Reading side-chain substitutions in a nanobody against a HAD superfamily hydrolase

The starting design is a 123-residue nanobody with no settled position on its target, a putative hydrolase of the HAD superfamily from Flavobacteriaceae. All structures and binding outcomes here are computed, not measured.

The target sequence is: MKAKEHITDLFFDLDHTIYDFDKNSALTFHAVFSDLKLEGTQDFMTHFKPINDYYWEKYAREEITHDFLRYGRLKDTFEAIDVNVSDEHIYHIADYFIENLTNYSHVFQDAYETLDQLKSKYRLHIITNGPEKVQEKKLKNSKLEHYFETVTNSEKAGVKKPHPGIFQYALSQANADPQNSLMIGDNIKADIHGALNVGMDVIWFNEFQLENADNITEIHHLKQLLDLL

The starting nanobody is: AVQLQASGGGFVQPGGSLRLSCAASGFTFSLYSMGWFRQAPGKEREFVSAISQRGNRTYYADSVKGRFTISRDNSKNTVYLQMNSLRAEDTATYYCAADIFPPSRTAEEYQYWGQGTQVTVSS

Backbone model:
Amino acid sequence: MKAKEHITDLFFDLDHTIYDFDKNSALTFHAVFSDLKLEGTQDFMTHFKPINDYYWEKYAREEITHDFLRYGRLKDTFEAIDVNVSDEHIYHIADYFIENLTNYSHVFQDAYETLDQLKSKYRLHIITNGPEKVQEKKLKNSKLEHYFETVTNSEKAGVKKPHPGIFQYALSQANADPQNSLMIGDNIKADIHGALNVGMDVIWFNEFQLENADNITEIHHLKQLLDLL
Amino acid sequence: AVQLQASGGGFVQPGGSLRLSCAASGFTFSLYSMGWFRQAPGKEREFVSAISQRGNRTYYADSVKGRFTISRDNSKNTVYLQMNSLRAEDTATYYCAADIFPPSRTAEEYQYWGQGTQVTVSS
């Protein structure tokens, strides 16, 4: 592995890279399922993850609205696990999830220690496709705000990853050159290919050890950044 | 790679029975709903039956209700269609399909398709 000698600025994705979205989501759903006394939900997250991924893909292609996404992903997941839930409860769960997800602030293992050491050498930044208010609350409640000099979200940039415009916006806000900048993220298309297309270096956070067909520099644990950087 | 391998078709007399099987590989079978569709020469593909991921919910076209039974065995990654009281009108190529979402009657919703198996009902 080669040192990244020219890098001055690190750009991180938030969800699935620093913030453990799956763990925090599971805790949030568990809380509201308990409040509603729903039974038979032990497989909910297993079905929810792929269904939610497909819903976000449709939303990114502008085939559905956000309101349809927040209802439909829940409805389809409950049907997949054969749990009968009224539309009234589905809308309540949808509202609860948006309002309470940020109350759960789990980050991936060693995230704070890793960011502490990286901040001493690099300027740190966030690029996220998530909504501004939700992502700001995640950063605050997870005590991550102080690490990052800039936070770029899709609402500020007007476009989403992998569109070059969000990366260009983030670089401009950071006063950083792409040749001195490195993107760290979990999504091969949005984060990795997106950053490469604007001339940034990349490290793929490949938690699930998916196939690495393009020989992208990858890590499976955040602390490994300290070995590479 | 995803594969759906349909089998069990053949020739049968009116009133007879056949059992179709569709063996799946390359994806986590228990997360997918499964459907059967059929297409006769010169006609559009039509819905026959569908089954939920766990097998608790089944759906049938009106033309086959009471005669066909869909089932699945998630331990064998296989969906079945038991076809009884077959009629000449049931003659078609039968296709299995898989979808991550709950069952649909709409062919365009299904993500993966098998190659089909021929069912011919004649005297």
């Amino acid at each position: 592995m080669k040192a990244k000698e020219h890098i001055t600025d690190l750009f991180f994705d938030l969800d699935h890279t620093i913030y453990d979205f799956d763990k925090n989501s599971a805790l949030t759903f568990h809380a509201v399922f308990s409040d509603l006394k729903l039974e038979g939900t032990q497989d909910f997250m297993t079905h929810f993850k792929p269904i939610n991924d497909y819903y976000w893909e449709k939303y990114a292609r502008e085939e559905i609205t956000h309101d349809f996404l927040r209802y439909g992903r829940l409805k389809d997941t409950f049907e997949a696990i054969d749990v009968n839930v009224s539309d009234e409860h589905i809308y309540h769960i949808a509202d609860y999830f948006i309002e309470n997800l940020t109350n759960y602030s789990h980050v991936f293992q060693d995230a704070y220690e890793t960011l502490d050491q990286l901040k001493s050498k690099y300027r740190l930044h966030i690029i996220t496709n998530g909504p501004e208010k939700v992502q700001e609350k995640k950063l605050k409640n997870s005590k991550l705000e102080h690490y990052f000099e800039t936070v770029t979200n899709s609402e500020k940039a007007g476009v989403k990853k992998p569109h070059p415009g969000i990366f260009q916006y983030a670089l401009s806000q950071a006063n950083a050159d792409p040749q001195n900048s490195l993107m760290i993220g979990d999504n091969i298309k949005a984060d990795i290919h997106g950053a490469l297309n604007v001339g940034m270096d990349v490290i793929w956070f490949n938690e699930f050890q998916l196939e690495n067909a393009d020989n992208i520099t990858e890590i499976h644990h955040l602390k490994q950044l300290l070995d590479l950087l | 790679a995803v594969q759906l391998q349909a089998s069990g078709g053949g020739f049968v007399q009116p009133g007879g029975s056949l059992r179709l099987s569709c063996a799946a590989s390359g994806f986590t079978f228990s997360l997918y709903s499964m459907g059967w569709f059929r297409q006769a020469p010169g006609k559009e593909r039509e819905f026959v039956s569908a089954i939920s991921q766990r097998g608790n919910r089944t759906y049938y076209a009106d033309s086959v209700k009471g005669r066909f039974t869909i089932s699945r065995d998630n331990s064998k990654n296989t969906v079945y269609l038991q076809m009884n009281s077959l009629r000449a009108e049931d003659t078609a190529t039968y296709y299995c399909a898989a979808d991550i979402f709950p069952p649909s009657r709409t062919a365009e919703e299904y993500q993966y398709w098998g190659q089909g198996t021929q069912v011919t009902v004649s005297s």

Residues are numbered sequentially along each chain, not by an antibody scheme, and the nanobody's three binding loops are called CDR1, CDR2 and CDR3. Each design is made from the current lead and compared with it. At the outset, the current lead is the starting design.

How does the Q53W design, altered in CDR2, bind compared with the current lead? It is predicted to bind more weakly. A flexible, polar glutamine gives way to a bulky tryptophan. Neither version can be placed reliably on the target, so no particular contact explains the loss. A substitution that does worse is dropped, and the lead stays as it is.

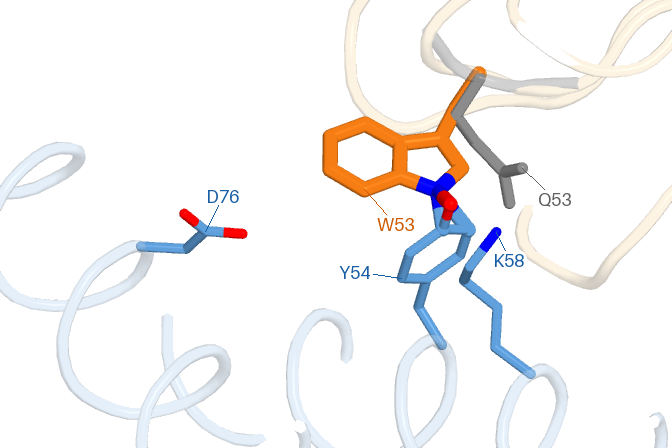
Q53W with target Y54, K58 and D76, the old binder laid onto the new pose; in close-ups the old side chain is gray, the new one orange and target residues blue. These views use one predicted model apiece and draw its polar contacts as dashes; some don't hold up in repeat predictions, and the text doesn't count them.

Is binding preserved, improved or reduced following I100L in CDR3? Reduced, according to the prediction. Leucine matches isoleucine in size and greasiness but branches one carbon farther from the backbone. Shape may therefore matter here, although the pose is too uncertain to show how.

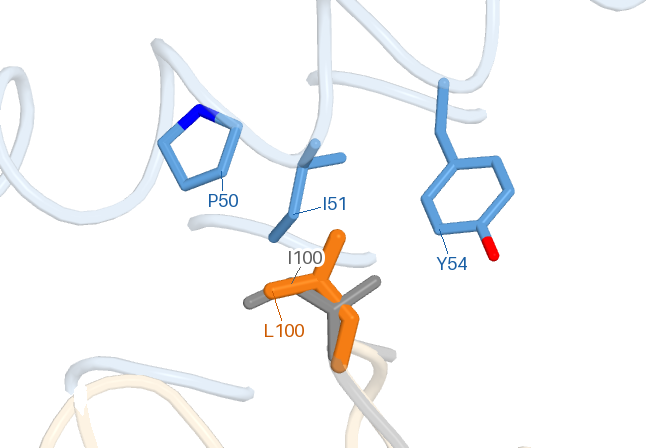
The binder's I100L substitution with target P50, I51 and Y54.

What happens to binding when the nanobody carries L31S in CDR1? It is predicted to deteriorate. Serine offers a small hydroxyl group where leucine offers a hydrocarbon surface that can be buried. Losing that surface is a plausible cost, but there are no dependable contacts to confirm it.

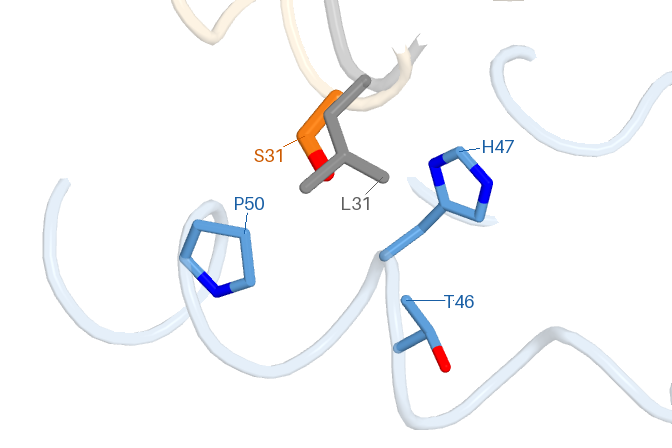
The binder's L31S substitution with target T46, H47 and P50.

What is the expected affinity change for Q53L? A decrease. Leucine keeps roughly the bulk of glutamine while giving up its hydrogen-bonding amide. The placement remains unresolved, but the result suggests that size alone does not decide what suits this CDR2 position.

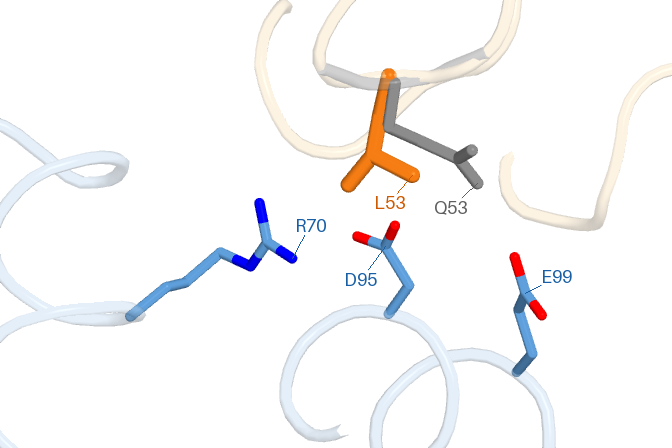
Q53L with target R70, D95 and E99, the old binder laid onto the new pose.

Does the I100E design bind more tightly than the current lead? No, it is predicted to bind less tightly. Glutamate puts a negative charge at a hydrophobic CDR3 position. Burying a charge without a partner is generally costly, though the uncertain pose leaves open whether that happens here.

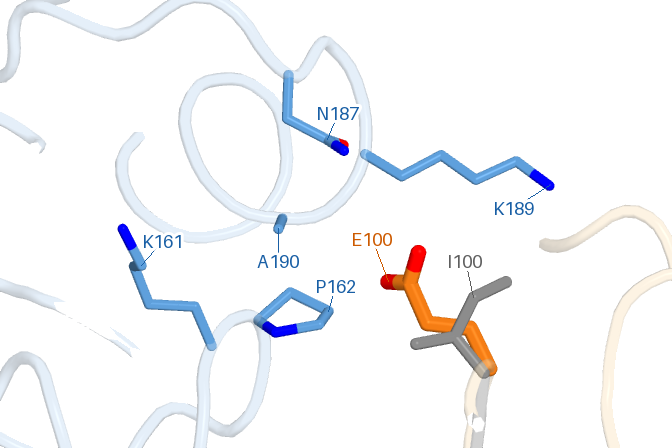
I100E with target K161, P162, N187 and K189, the old binder overlaid on the new pose.

How does F101Y, one residue farther along CDR3, compare with the current lead? Its predicted binding is weaker. Tyrosine keeps the phenylalanine ring and adds a hydroxyl, making the side chain longer and more polar. The nanobody finds no definite seat with either ring, so the cause is unclear.

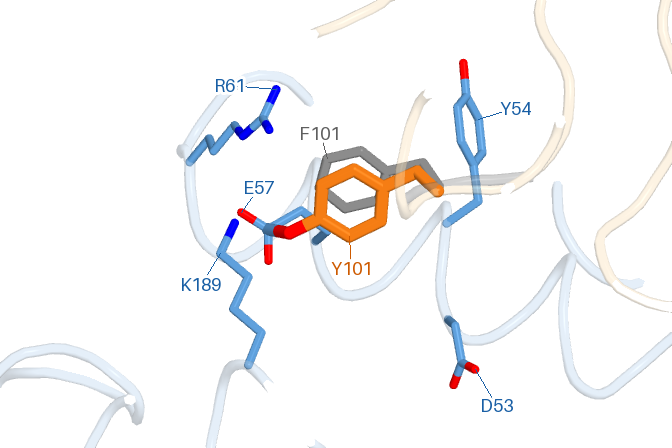
F101Y with target D53, Y54, E57 and R61, the old binder laid onto the new pose.

Does I100Y preserve, improve or reduce binding? It reduces the computed binding. A broad aromatic ring replaces a compact branched side chain, again without a trustworthy pose. Since leucine, glutamate and tyrosine all fall short, the particular shape of isoleucine may be what suits this position.

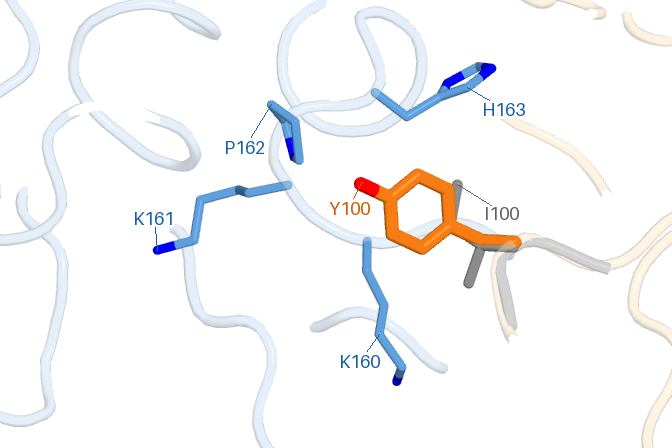
I100Y with target K160, K161, P162 and H163, the old binder overlaid on the new pose.

What happens to binding when CDR2 carries R54N? It is expected to weaken. Asparagine can still form hydrogen bonds, but it has neither the reach nor the positive charge of arginine. Either loss could matter, and no reliable contact distinguishes them.

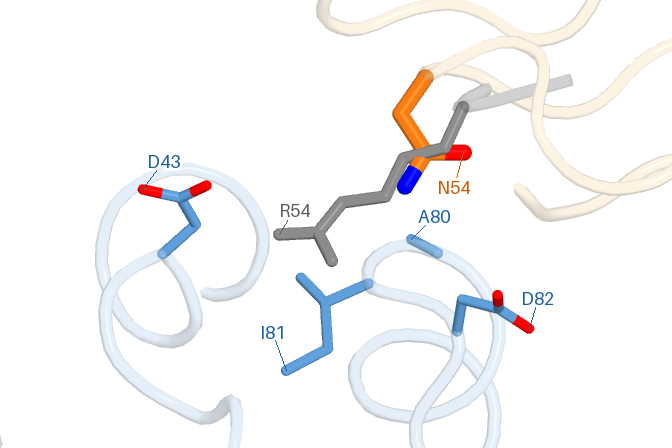
The binder's R54N substitution with target D43, A80, I81 and D82.

What affinity change is expected from Q53N? A drop. This conservative substitution keeps the amide and shortens the side chain by one carbon. Taken with the tryptophan and leucine results, it hints that both the length and the polarity of glutamine count, though the nanobody's placement is still in doubt.

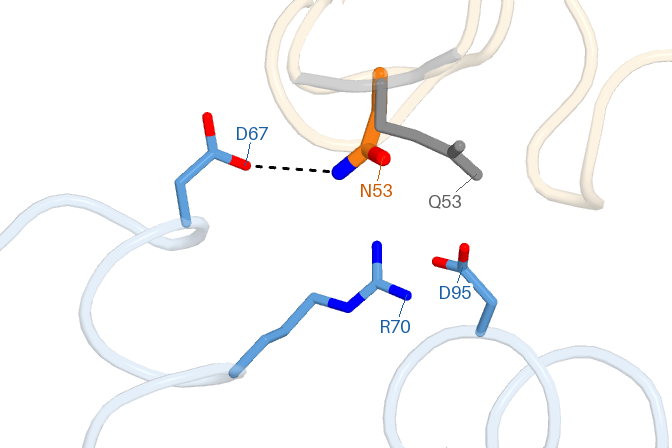
Q53N with target D67, R70 and D95, the old binder laid onto the new pose.

Does the R54W design hold the target more tightly than the current lead does? No, less tightly in the prediction. Tryptophan is large, like arginine, but rigid and uncharged. No firm pose emerges, and bulk alone appears to be a poor replacement for arginine.

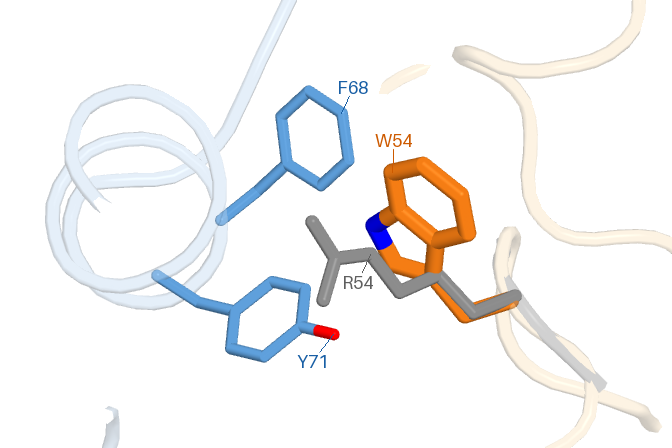
R54W with target F68 and Y71, the old binder overlaid on the new pose.

How does the F101W design bind relative to the current lead? It is modelled as binding more weakly. Tryptophan puts a double ring where CDR3 has a single one. Both it and tyrosine are larger than phenylalanine, so room may be limited here, although neither gives a pose dependable enough to show crowding.

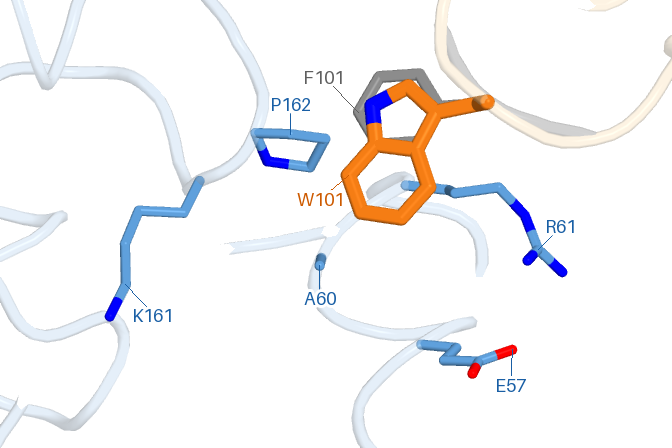
F101W with target E57, A60, R61, K161 and P162, the old binder laid onto the new pose.

Is binding preserved, improved or reduced following R54Y? The prediction has it reduced, again without a clear position on the target. Tyrosine supplies both a ring and a hydrogen-bonding group. All three replacements for the binder's R54 remove a positive charge, which is a reasonable guess at their shared weakness.

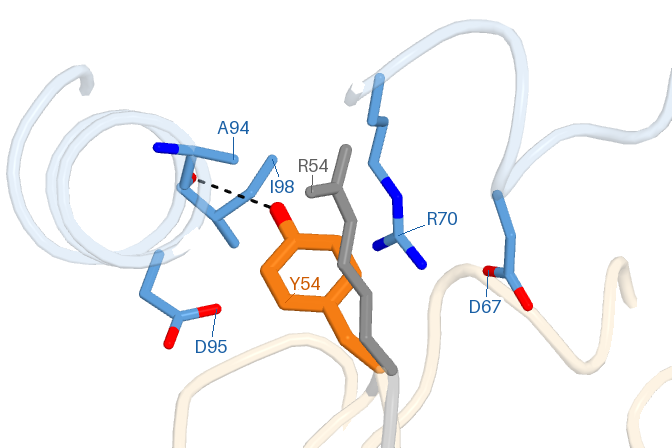
R54Y with target D67, R70, D95 and I98, the old binder laid onto the new pose.

What happens to binding when CDR1 carries L31D? It is predicted to decline. Aspartate has a forked outline similar to that of leucine, but it is charged and prefers water. As with serine, the loss of hydrophobic surface could be responsible, but the placement is too doubtful to say.

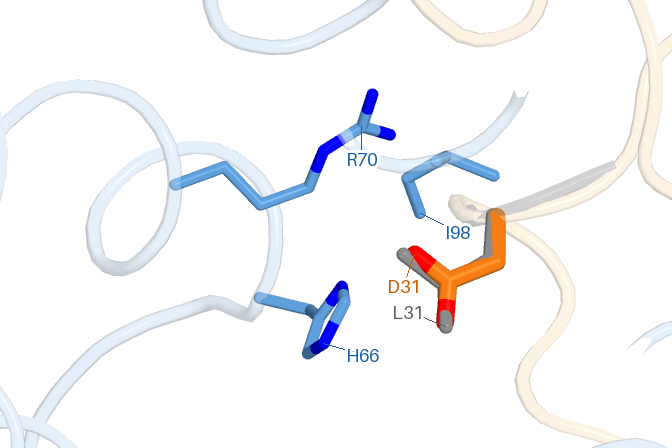
L31D with target H66, R70 and I98, the old binder overlaid on the new pose.

What is the expected affinity change for L31Y? A decrease, so the starting design remains the current lead. Tyrosine has plenty of surface to bury, but it is long, flat and tipped with a hydroxyl. With no settled contacts to consult, the three results at this position suggest only that a medium-sized, nonpolar side chain fits best.

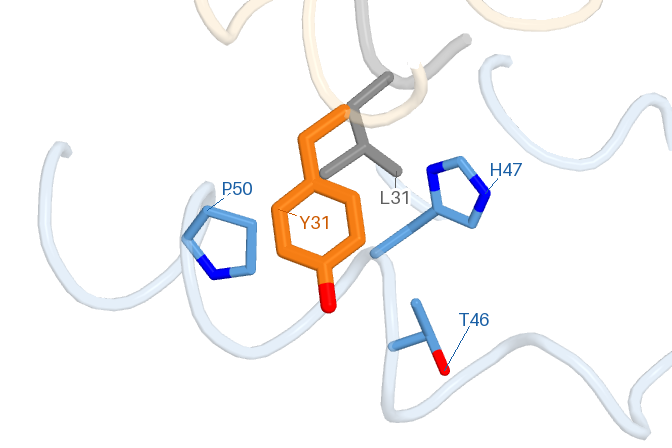
The binder's L31Y substitution with target T46, H47 and P50.

Does the F101V design bind more tightly than the current lead? Yes, it is predicted to bind far more tightly, and it becomes the current lead. With phenylalanine the nanobody has no definite seat, whereas with valine it settles on a helical patch, where V101 rests against the target's Y54 and D76. Valine is small and branches close to the backbone. It probably fits a space too shallow for an aromatic ring, which would also account for tyrosine and tryptophan doing worse than phenylalanine.

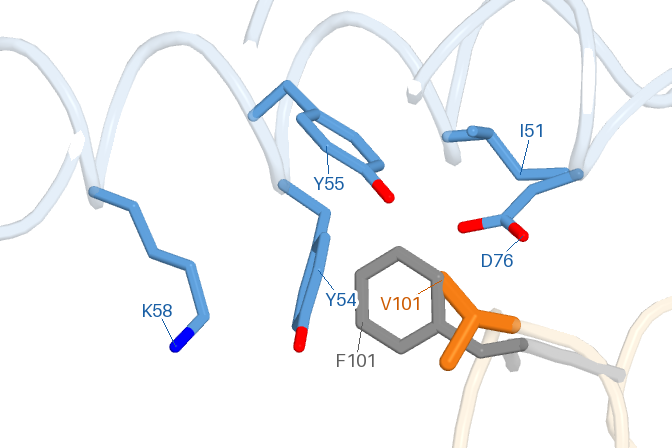
The binder's F101V substitution with target I51, Y54, Y55, K58 and D76.

How does D99L, added in CDR3 on top of F101V, compare with the current lead? Its computed binding is tighter, and the substitution is kept. Aspartate only grazes the target's Y54, and leucine does no more, so direct contact does not explain the gain. The difference appears two residues away, where the binder's V101 now also lies against the target's I51. Replacing a charged side chain with a hydrophobic one may let the loop sit more snugly, or shedding a negative charge may ease the approach to a site with several acidic residues. Both explanations are inferences.

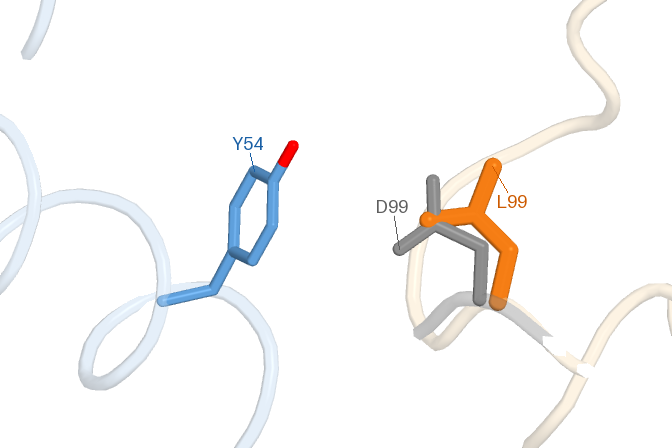
The binder's D99L substitution with target Y54.

The best design overall is D99L/F101V, which is predicted to bind far better than the starting design.

Its sequence is: AVQLQASGGGFVQPGGSLRLSCAASGFTFSLYSMGWFRQAPGKEREFVSAISQRGNRTYYADSVKGRFTISRDNSKNTVYLQMNSLRAEDTATYYCAALIVPPSRTAEEYQYWGQGTQVTVSS

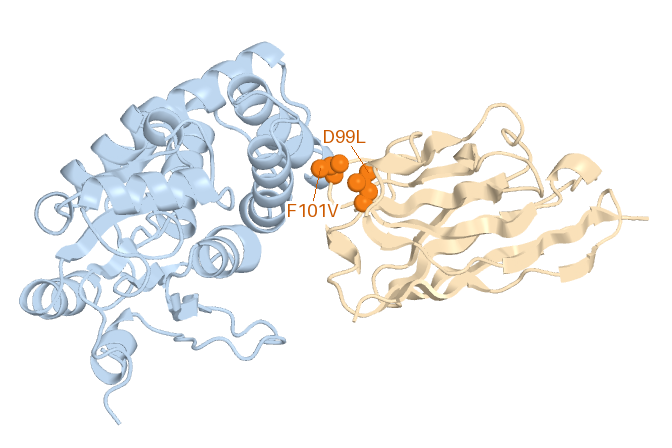
The whole final complex, with the target pale blue, the binder pale orange and the D99L/F101V side chains as orange spheres.

The modelled interface is only moderately certain, but it indicates what this target wants from a binder. The site is mostly helical, with a hydrophobic patch formed by the target's P50, I51 and Y54, and acidic groups at its D43, D76, E79 and D82.

In CDR3, the predictions favor compact hydrophobic side chains. The binder's I100 covers target P50 and Y54, and its V101 fits against target I51, Y54 and D76. Both branch close to the backbone, and at position 100 even leucine is a poorer choice. Leucine is preferred to aspartate at binder position 99, apparently for an indirect reason. The binder's P102 meets target D76 and E79, and its Q111 leans on target Y54, though no design varies either. In CDR1, the predictions favor a medium-sized nonpolar residue, L31, against target T46 and H47.

In CDR2, they favor polar side chains with reach. The binder's Q53 lies along target H47 and A80. Its R54 forms a salt bridge with target D43, and both touches target I81 and hydrogen-bonds to its backbone, which may be why uncharged replacements fall short. The binder's N56 and R57, both untested, engage target D82 through a hydrogen bond and a salt bridge respectively.

The predictions argue against aromatic rings at binder positions 31, 53, 54, 100 and 101, acidic residues at 31, 99 and 100, serine at 31, a shorter or nonpolar side chain at 53, and losing the arginine at 54. Most of these warnings come from comparisons with a starting design that has no reliable pose, so the rankings deserve more weight than the structural reasons offered for them.